# Side-chain swaps in a nanobody against an ArsR family regulator

The target, an actinomycete ArsR family transcriptional regulator or possibly one domain of it: MDAEPGLAEAAQLFKVLGNESRLGLLQLIGAEPRTVGALVEATGMSQPLVSQHLRTLRQGGLVTASRAGKEVTYRLVDHHVAHVIADALIHVREPVAAESADETPSHSAQSEHKETA

The starting nanobody, numbered sequentially along its chain: EVQLVESGGGLVQPGGSLRLSCAASGFTFSGYDMAWFRQAPGKEREFVAESRDEGSAKYGASVVGRFTMSRDDSKNTVYLQMNSLRAEDTAVYYCAAFKPGDYDPLHDYWGQGTLVTVSS

Predicted starting complex, target first:
Amino acid sequence: MDAEPGLAEAAQLFKVLGNESRLGLLQLIGAEPRTVGALVEATGMSQPLVSQHLRTLRQGGLVTASRAGKEVTYRLVDHHVAHVIADALIHVREPVAAESADETPSHSAQSEHKETA
Amino acid sequence: EVQLVESGGGLVQPGGSLRLSCAASGFTFSGYDMAWFRQAPGKEREFVAESRDEGSAKYGASVVGRFTMSRDDSKNTVYLQMNSLRAEDTAVYYCAAFKPGDYDPLHDYWGQGTLVTVSS
Repeated sequence: MDAEPGLAEAAQLFKVLGNESRLGLLQLIGAEPRTVGALVEATGMSQPLVSQHLRTLRQGGLVTASRAGKEVTYRLVDHHVAHVIADALIHVREPVAAESADETPSHSAQSEHKETA
Repeated sequence: EVQLVESGGGLVQPGGSLRLSCAASGFTFSGYDMAWFRQAPGKEREFVAESRDEGSAKYGASVVGRFTMSRDDSKNTVYLQMNSLRAEDTAVYYCAAFKPGDYDPLHDYWGQGTLVTVSS
């Protein structure tokens, strides 16, 4: 039985998106096309780190680069990428619905996992 | 011409240590932000560490506390001391040089890499 078409590629896409720094870069690029220098300044990340994340995003098919003279400007490849990110951010900001029955005798506070590459 | 040549890779047991070196030539070393990256088979290239100046370094989350990067600008050399090695540290390690303010990826310099294998 063949795997459903596109699932492997979509899984790879989410692996690329699964990095807080890359999501931040994509939000900036999605708001308007940006040079690498503008991204370094806006994020406070080092040039080597920004450059490697942009390489990963470009190789992942999420951004394109264009050259005008000595400047290189990055853009999202399409609006689908922007929509996926926006929907994920909307989802995570929604309040978690309380359980309808009395909760179990224990509860635990959840702390956010910090994940960086 | 610019050259970055990594050395010091090899086979090491989990929990062991290894020191990588990268000798640079063909550019003014002190004017560059130097970095280490790594790439395991089938994985994306991962940031490991960077150093803009002697005595300062920044680290990737997966290696902070275990790896120490240093540079000796008088010898045009950067080092990566790797302690408490784990199987997931197995990768080809690359030295790279970035000119501050020059954001064209074609102007970044990369070494050929040195293989580190962490296995019992």

The site centered on a helical stretch of the target bearing Q47, P48, L49, S51, Q52, R55 and R58, with S46 in the loop before it. Target strands supplied A65, R67, V72 and Y74. At the start, binder D33, F37, E50 and F98 surrounded target P48, and the CDR3 backbone hydrogen-bonded to target Q47. Binder E44 and D104 formed salt bridges with target R22 and R67, respectively.

All structures and binding outcomes here were computed, and none was measured.

## Y to G at position 103

Judged against the starting design, this variant had a firmer predicted hold on the target. In CDR3, the tyrosine had rested against target V36, G37 and Q47. Glycine gave up those contacts and made a backbone hydrogen bond to target Y74. The binder settled differently, bringing its A35 against target P48 and its D104 against target V72, while its R45 and E50 lost hydrogen bonds. Removing the side chain probably let the loop approach the target's strands. This became the best design so far.

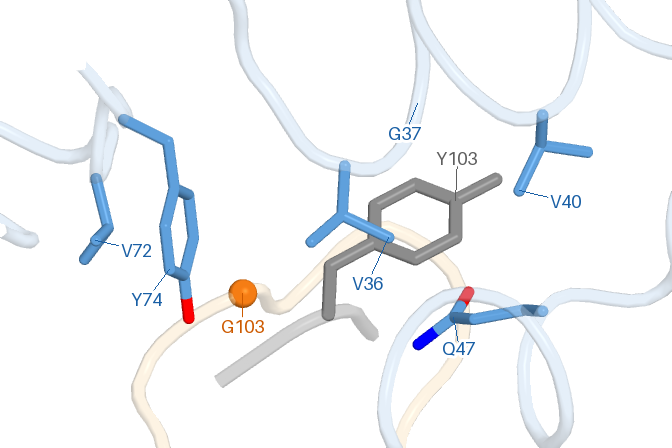
Y to G at binder position 103, with the old side chain gray, the new residue orange, and target residues including V36, Q47 and Y74 blue. In every panel, a dashed line is a polar contact in that particular model; the text counts only contacts that most of the models share.

## A to D at position 35 and D to P at position 108

This design was predicted to bind far more weakly than the best design so far, and could not be placed reliably on the target. A35 in CDR1 had touched target P48, while D108 in CDR3 had only grazed target S51. A charge beside the nonpolar proline ring could be costly, as could a new proline constraining CDR3, but the two effects were not separated. Both swaps were dropped.

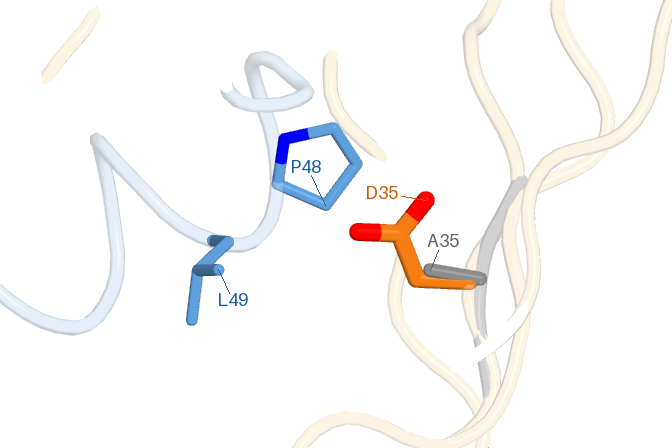
A to D at position 35, overlaid on the earlier pose beside target P48 and L49.

## R to F at position 52

The predicted effect of this CDR2 swap was strongly negative. The binder's arginine had only brushed target Q47, yet with phenylalanine no dependable binding arrangement emerged. So faint a contact did not explain the loss, and R52 stayed.

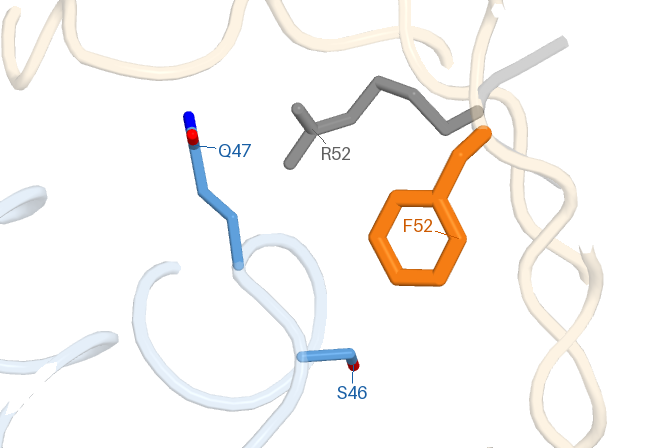
R to F at position 52, overlaid on the earlier pose near target S46 and Q47.

## P to T at position 100 and G to S at position 101

With these CDR3 swaps, binding was expected to be compromised. Threonine skimmed target Q47 much as proline had. Serine lost the backbone hydrogen bond that G101 had made to that glutamine and only grazed target K70. The missing bond was a plausible cause, though the paired swaps left this unproven. Neither was kept.

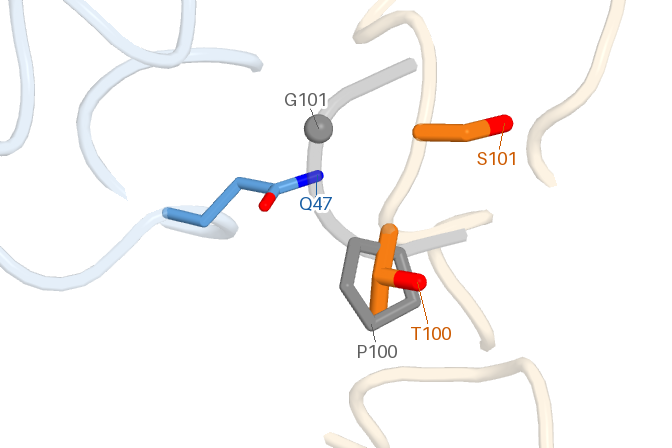
P to T at position 100 and G to S at position 101, with target Q47.

## F to D at position 98

Compared with the best design so far, the aspartate variant's modeled hold was far looser. F98 in CDR3 had lain against target P48 and S51, and its replacement left the binder without a credible placement. Aromatic rings pair well with proline rings, whereas a short, charged side chain offers little such surface and is costly to remove from water. The swap was discarded.

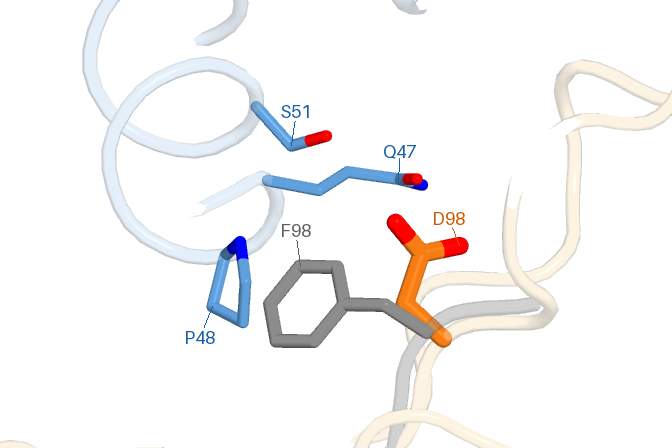
F to D at position 98, overlaid on the earlier pose with target Q47, P48 and S51.

## F to N at position 98

This binder was also predicted to bind far more weakly, again with no trustworthy position on the target. Asparagine resembles aspartate in size but is neutral, so charge alone could not account for both results. Loss of the ring against target P48 and S51 was the likelier common cause, and F98 remained.

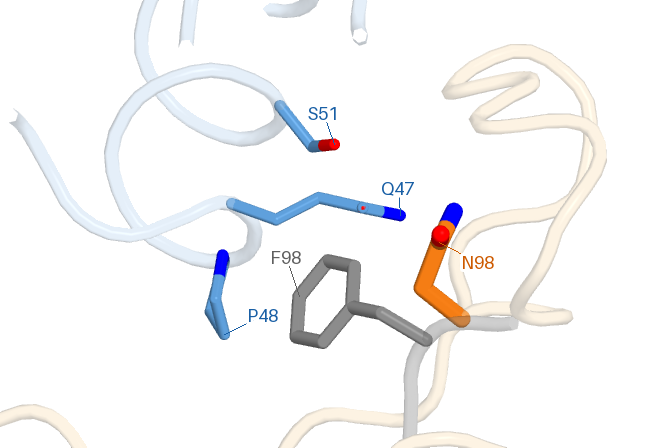
F to N at position 98, with target Q47, P48 and S51.

## P to L at position 100

The computed effect on binding was essentially neutral. Leucine, like proline, made only glancing contact with target Q47. Binder D102 gained a salt bridge to target R67 without an evident overall benefit. The proline ring therefore seemed dispensable, but the best design so far was unchanged.

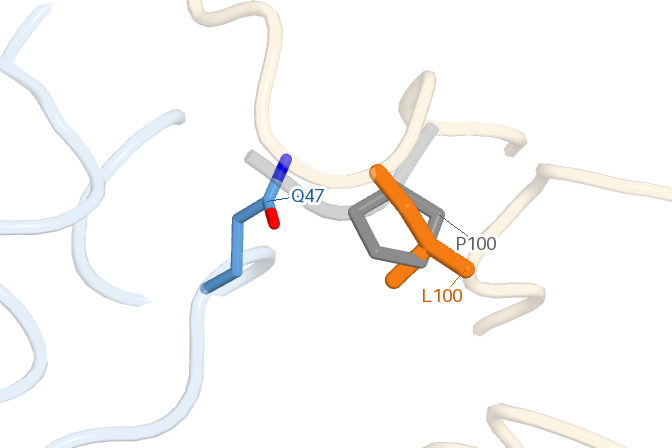
P to L at position 100, beside target Q47.

## F to Y at position 98 and K to Q at position 99

Together, these swaps were expected to compromise binding severely. Glutamine preserved the lysine's backbone hydrogen bond to target Q47. Tyrosine still met target P48, but touched Q47 in place of S51. The binder shifted, drawing its D33 and A35 away from target P48 and bringing its framework F37 and F47 against target S46. The added hydroxyl may have fitted poorly, although the lost lysine could also have mattered. Neither swap was retained.

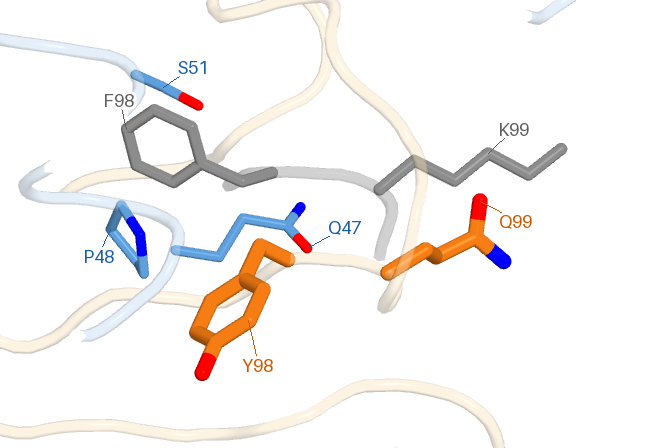
F to Y at position 98 and K to Q at position 99, with target Q47, P48 and S51.

## G to I at position 103

Against the best design so far, this variant's predicted grip was much looser, and its placement was uncertain. Glycine had hydrogen-bonded through its backbone to target Y74. Branched isoleucine adds bulk and restricts backbone angles. Since tyrosine had also fared less well here, the loop appeared to need glycine's small size or flexibility. G103 stayed.

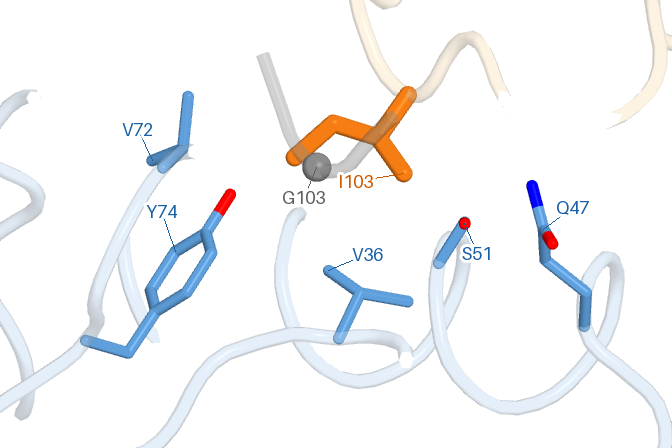
G to I at position 103, among target V36, Q47, S51, V72 and Y74.

## G to S at position 101 and P to S at position 105

This design was computed to bind far more weakly. S101 again lacked the glycine's backbone hydrogen bond to target Q47. P105, also in CDR3, had leaned on target R58, whereas serine there touched target S51 and hydrogen-bonded to target Y74. Meanwhile, binder G103 lost its own bond to that tyrosine, and binder D104 left target V72. The new bond apparently did not repay the disturbance along the loop, and both swaps were dropped.

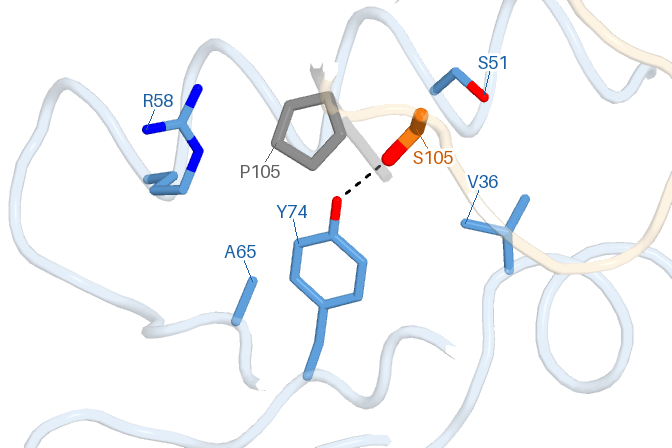
P to S at position 105, with target S51, R58, A65 and Y74.

## F to M at position 98 and G to N at position 101

The modeled effect of this pair was strongly negative, and no convincing complex resulted. Methionine is nonpolar but lacks the flat ring that had met target P48 and S51. Asparagine replaced a glycine whose backbone had bonded to target Q47. Either change could have been responsible, and neither was carried forward.

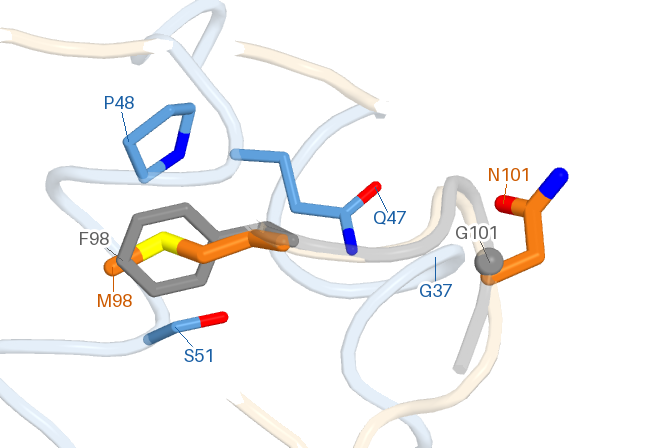
F to M at position 98 and G to N at position 101, with target G37, Q47, P48 and S51.

## R to G at position 52

Removing this side chain was predicted to impair binding. The arginine's light touch on target Q47 disappeared, and nearby binder E50 lost contact with target S46. Because phenylalanine had fared badly too, bulk alone seemed insufficient. Arginine may have helped organize CDR2 in a way the target contacts did not reveal, and it was retained.

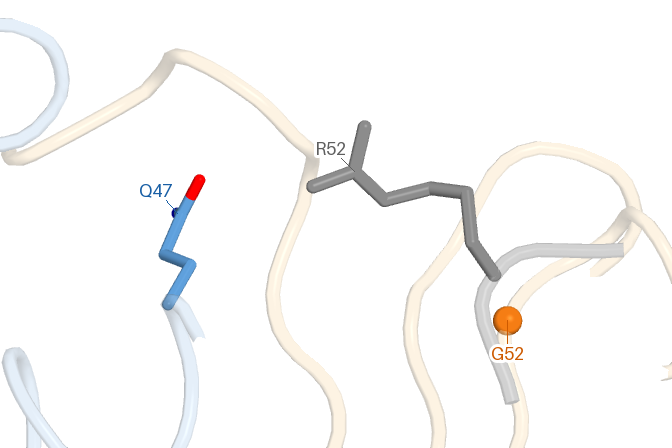
R to G at position 52, near target Q47.

## G to N at position 101 and G to I at position 103

Relative to the best design so far, this variant had a far looser predicted hold and no reliable placement. Both glycines had made backbone hydrogen bonds, G101 to target Q47 and G103 to target Y74. Isoleucine at 103 had caused a similar loss alone, so little could be inferred about the asparagine. Both glycines stayed.

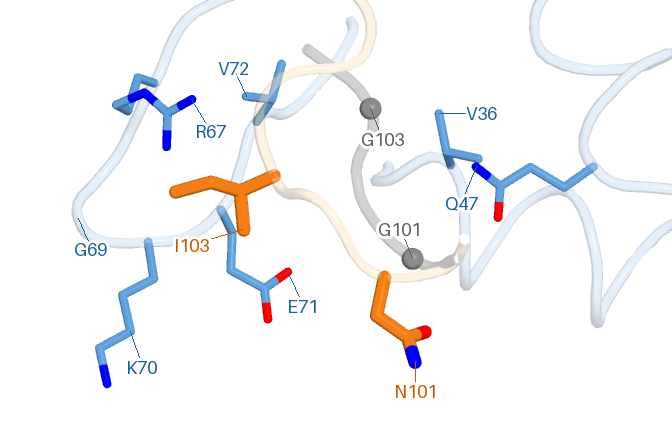
G to N at position 101 and G to I at position 103, overlaid on the earlier pose with target V36, Q47, R67 and V72.

## H to Q at position 107

This binder was predicted to bind more weakly than the best design so far. The CDR3 histidine had lightly touched target R67, and glutamine made no lasting target contact. That small difference offered little explanation for the decline. H107 was kept.

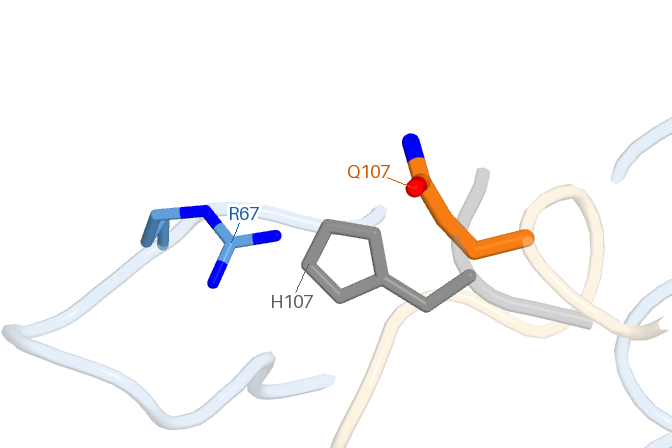
H to Q at position 107, near target R67.

## D to S at position 104 and P to D at position 105

The computed effect of these swaps was strongly negative. S104 still touched target V72 and reached Y74, but lacked the aspartate's salt bridge to target R67. Where proline had rested on target R58, D105 formed a salt bridge with it, along with hydrogen bonds to target R55 and Y74. Binder G103 switched its backbone bond from target Y74 to S51. The new polar contacts apparently could not offset the lost pairing or the altered loop, and both swaps were set aside.

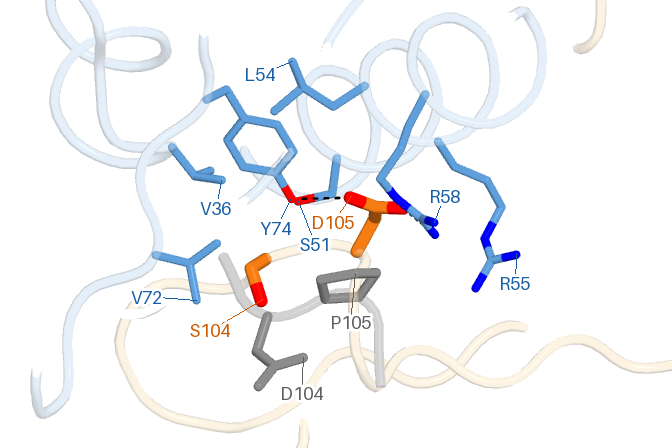
D to S at position 104 and P to D at position 105, with target R55, R58, V72 and Y74.

## D to F at position 33 and P to R at position 100

With these swaps, binding was expected to improve. In CDR1, D33 had touched target P48, and phenylalanine covered both Q47 and P48. R100 only brushed target Q47, as proline had. Binder E50 regained its hydrogen bond to target S46, D102 formed a salt bridge with target R67, and P105 reached target A65, while A35 left target P48. Another aromatic ring beside the target's proline was a plausible source of the gain, but neither swap was tested alone. Both entered the new best design so far.

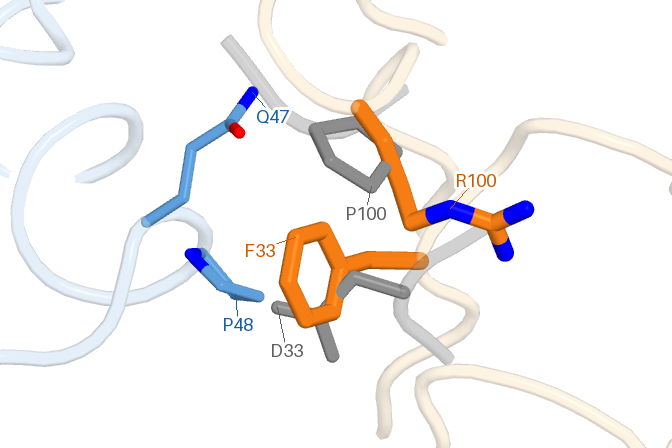
D to F at position 33 and P to R at position 100, with target Q47 and P48.

## F to T at position 98

Judged against that updated design, the threonine variant's predicted hold was far looser. Threonine touched target Q47 and P48 but lost the ring's contact with S51. Binder D108 gained a hydrogen bond to that serine, while the bond from binder E50 to target S46 and the bridge from binder D102 to target R67 disappeared. A small side chain could reach the target's proline, but seemingly could not support the surrounding interface. F98 was retained.

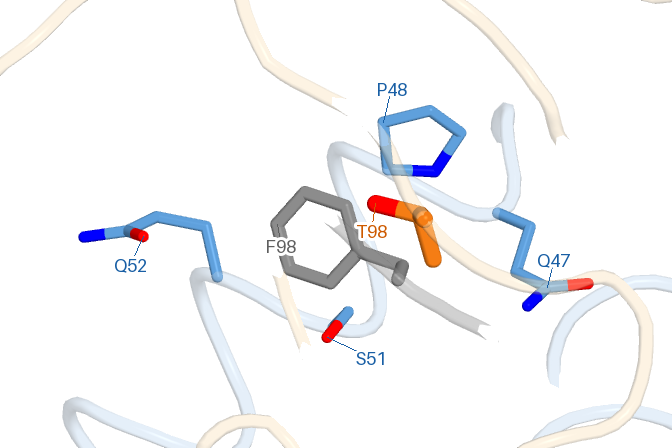
F to T at position 98, with target Q47, P48, S51 and Q52.

## The resulting design

The best design overall carried Y to G at position 103, D to F at position 33 and P to R at position 100. It was predicted to bind far better than the start, with moderate confidence in the modeled interface.

Its sequence: EVQLVESGGGLVQPGGSLRLSCAASGFTFSGYFMAWFRQAPGKEREFVAESRDEGSAKYGASVVGRFTMSRDDSKNTVYLQMNSLRAEDTAVYYCAAFKRGDGDPLHDYWGQGTLVTVSS

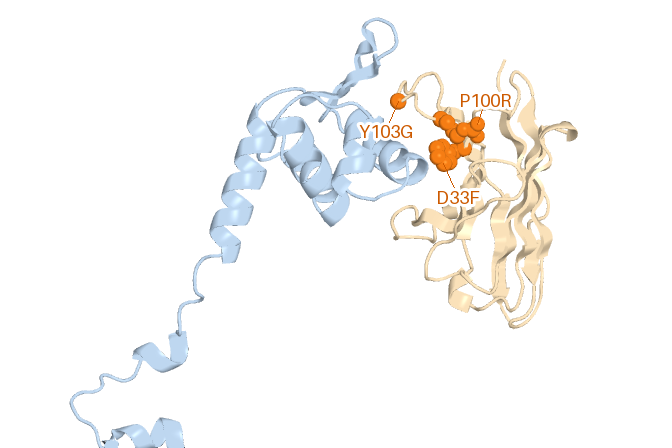
The whole final complex, with the target pale blue, the binder pale orange and the side chains that differ from the start as orange spheres.

## What the predictions favored

The predictions favored aromatic surface around target P48, supplied by binder F33, F37 and F98. Every design that replaced F98 fared far worse. Beside this cluster, binder E50 hydrogen-bonded to target S46.

In CDR3, they favored backbone hydrogen bonds from binder K99 and G101 to target Q47, and from G103 to target Y74. Glycine was preferred at 103 and probably at 101, although 101 was never changed alone. Acidic side chains met the target's arginines, with binder E44 at R22 and binder D102 and D104 at R67. Binder P105 lay against target R58 and A65, and framework W110 against target Q52 and R55.

Position 100 accepted some variety. The predictions argued against small polar residues at 98, bulk at 103, and rearranging positions 104 and 105 for extra polar contacts. They also favored keeping binder R52 and H107, despite how lightly those residues touched the target.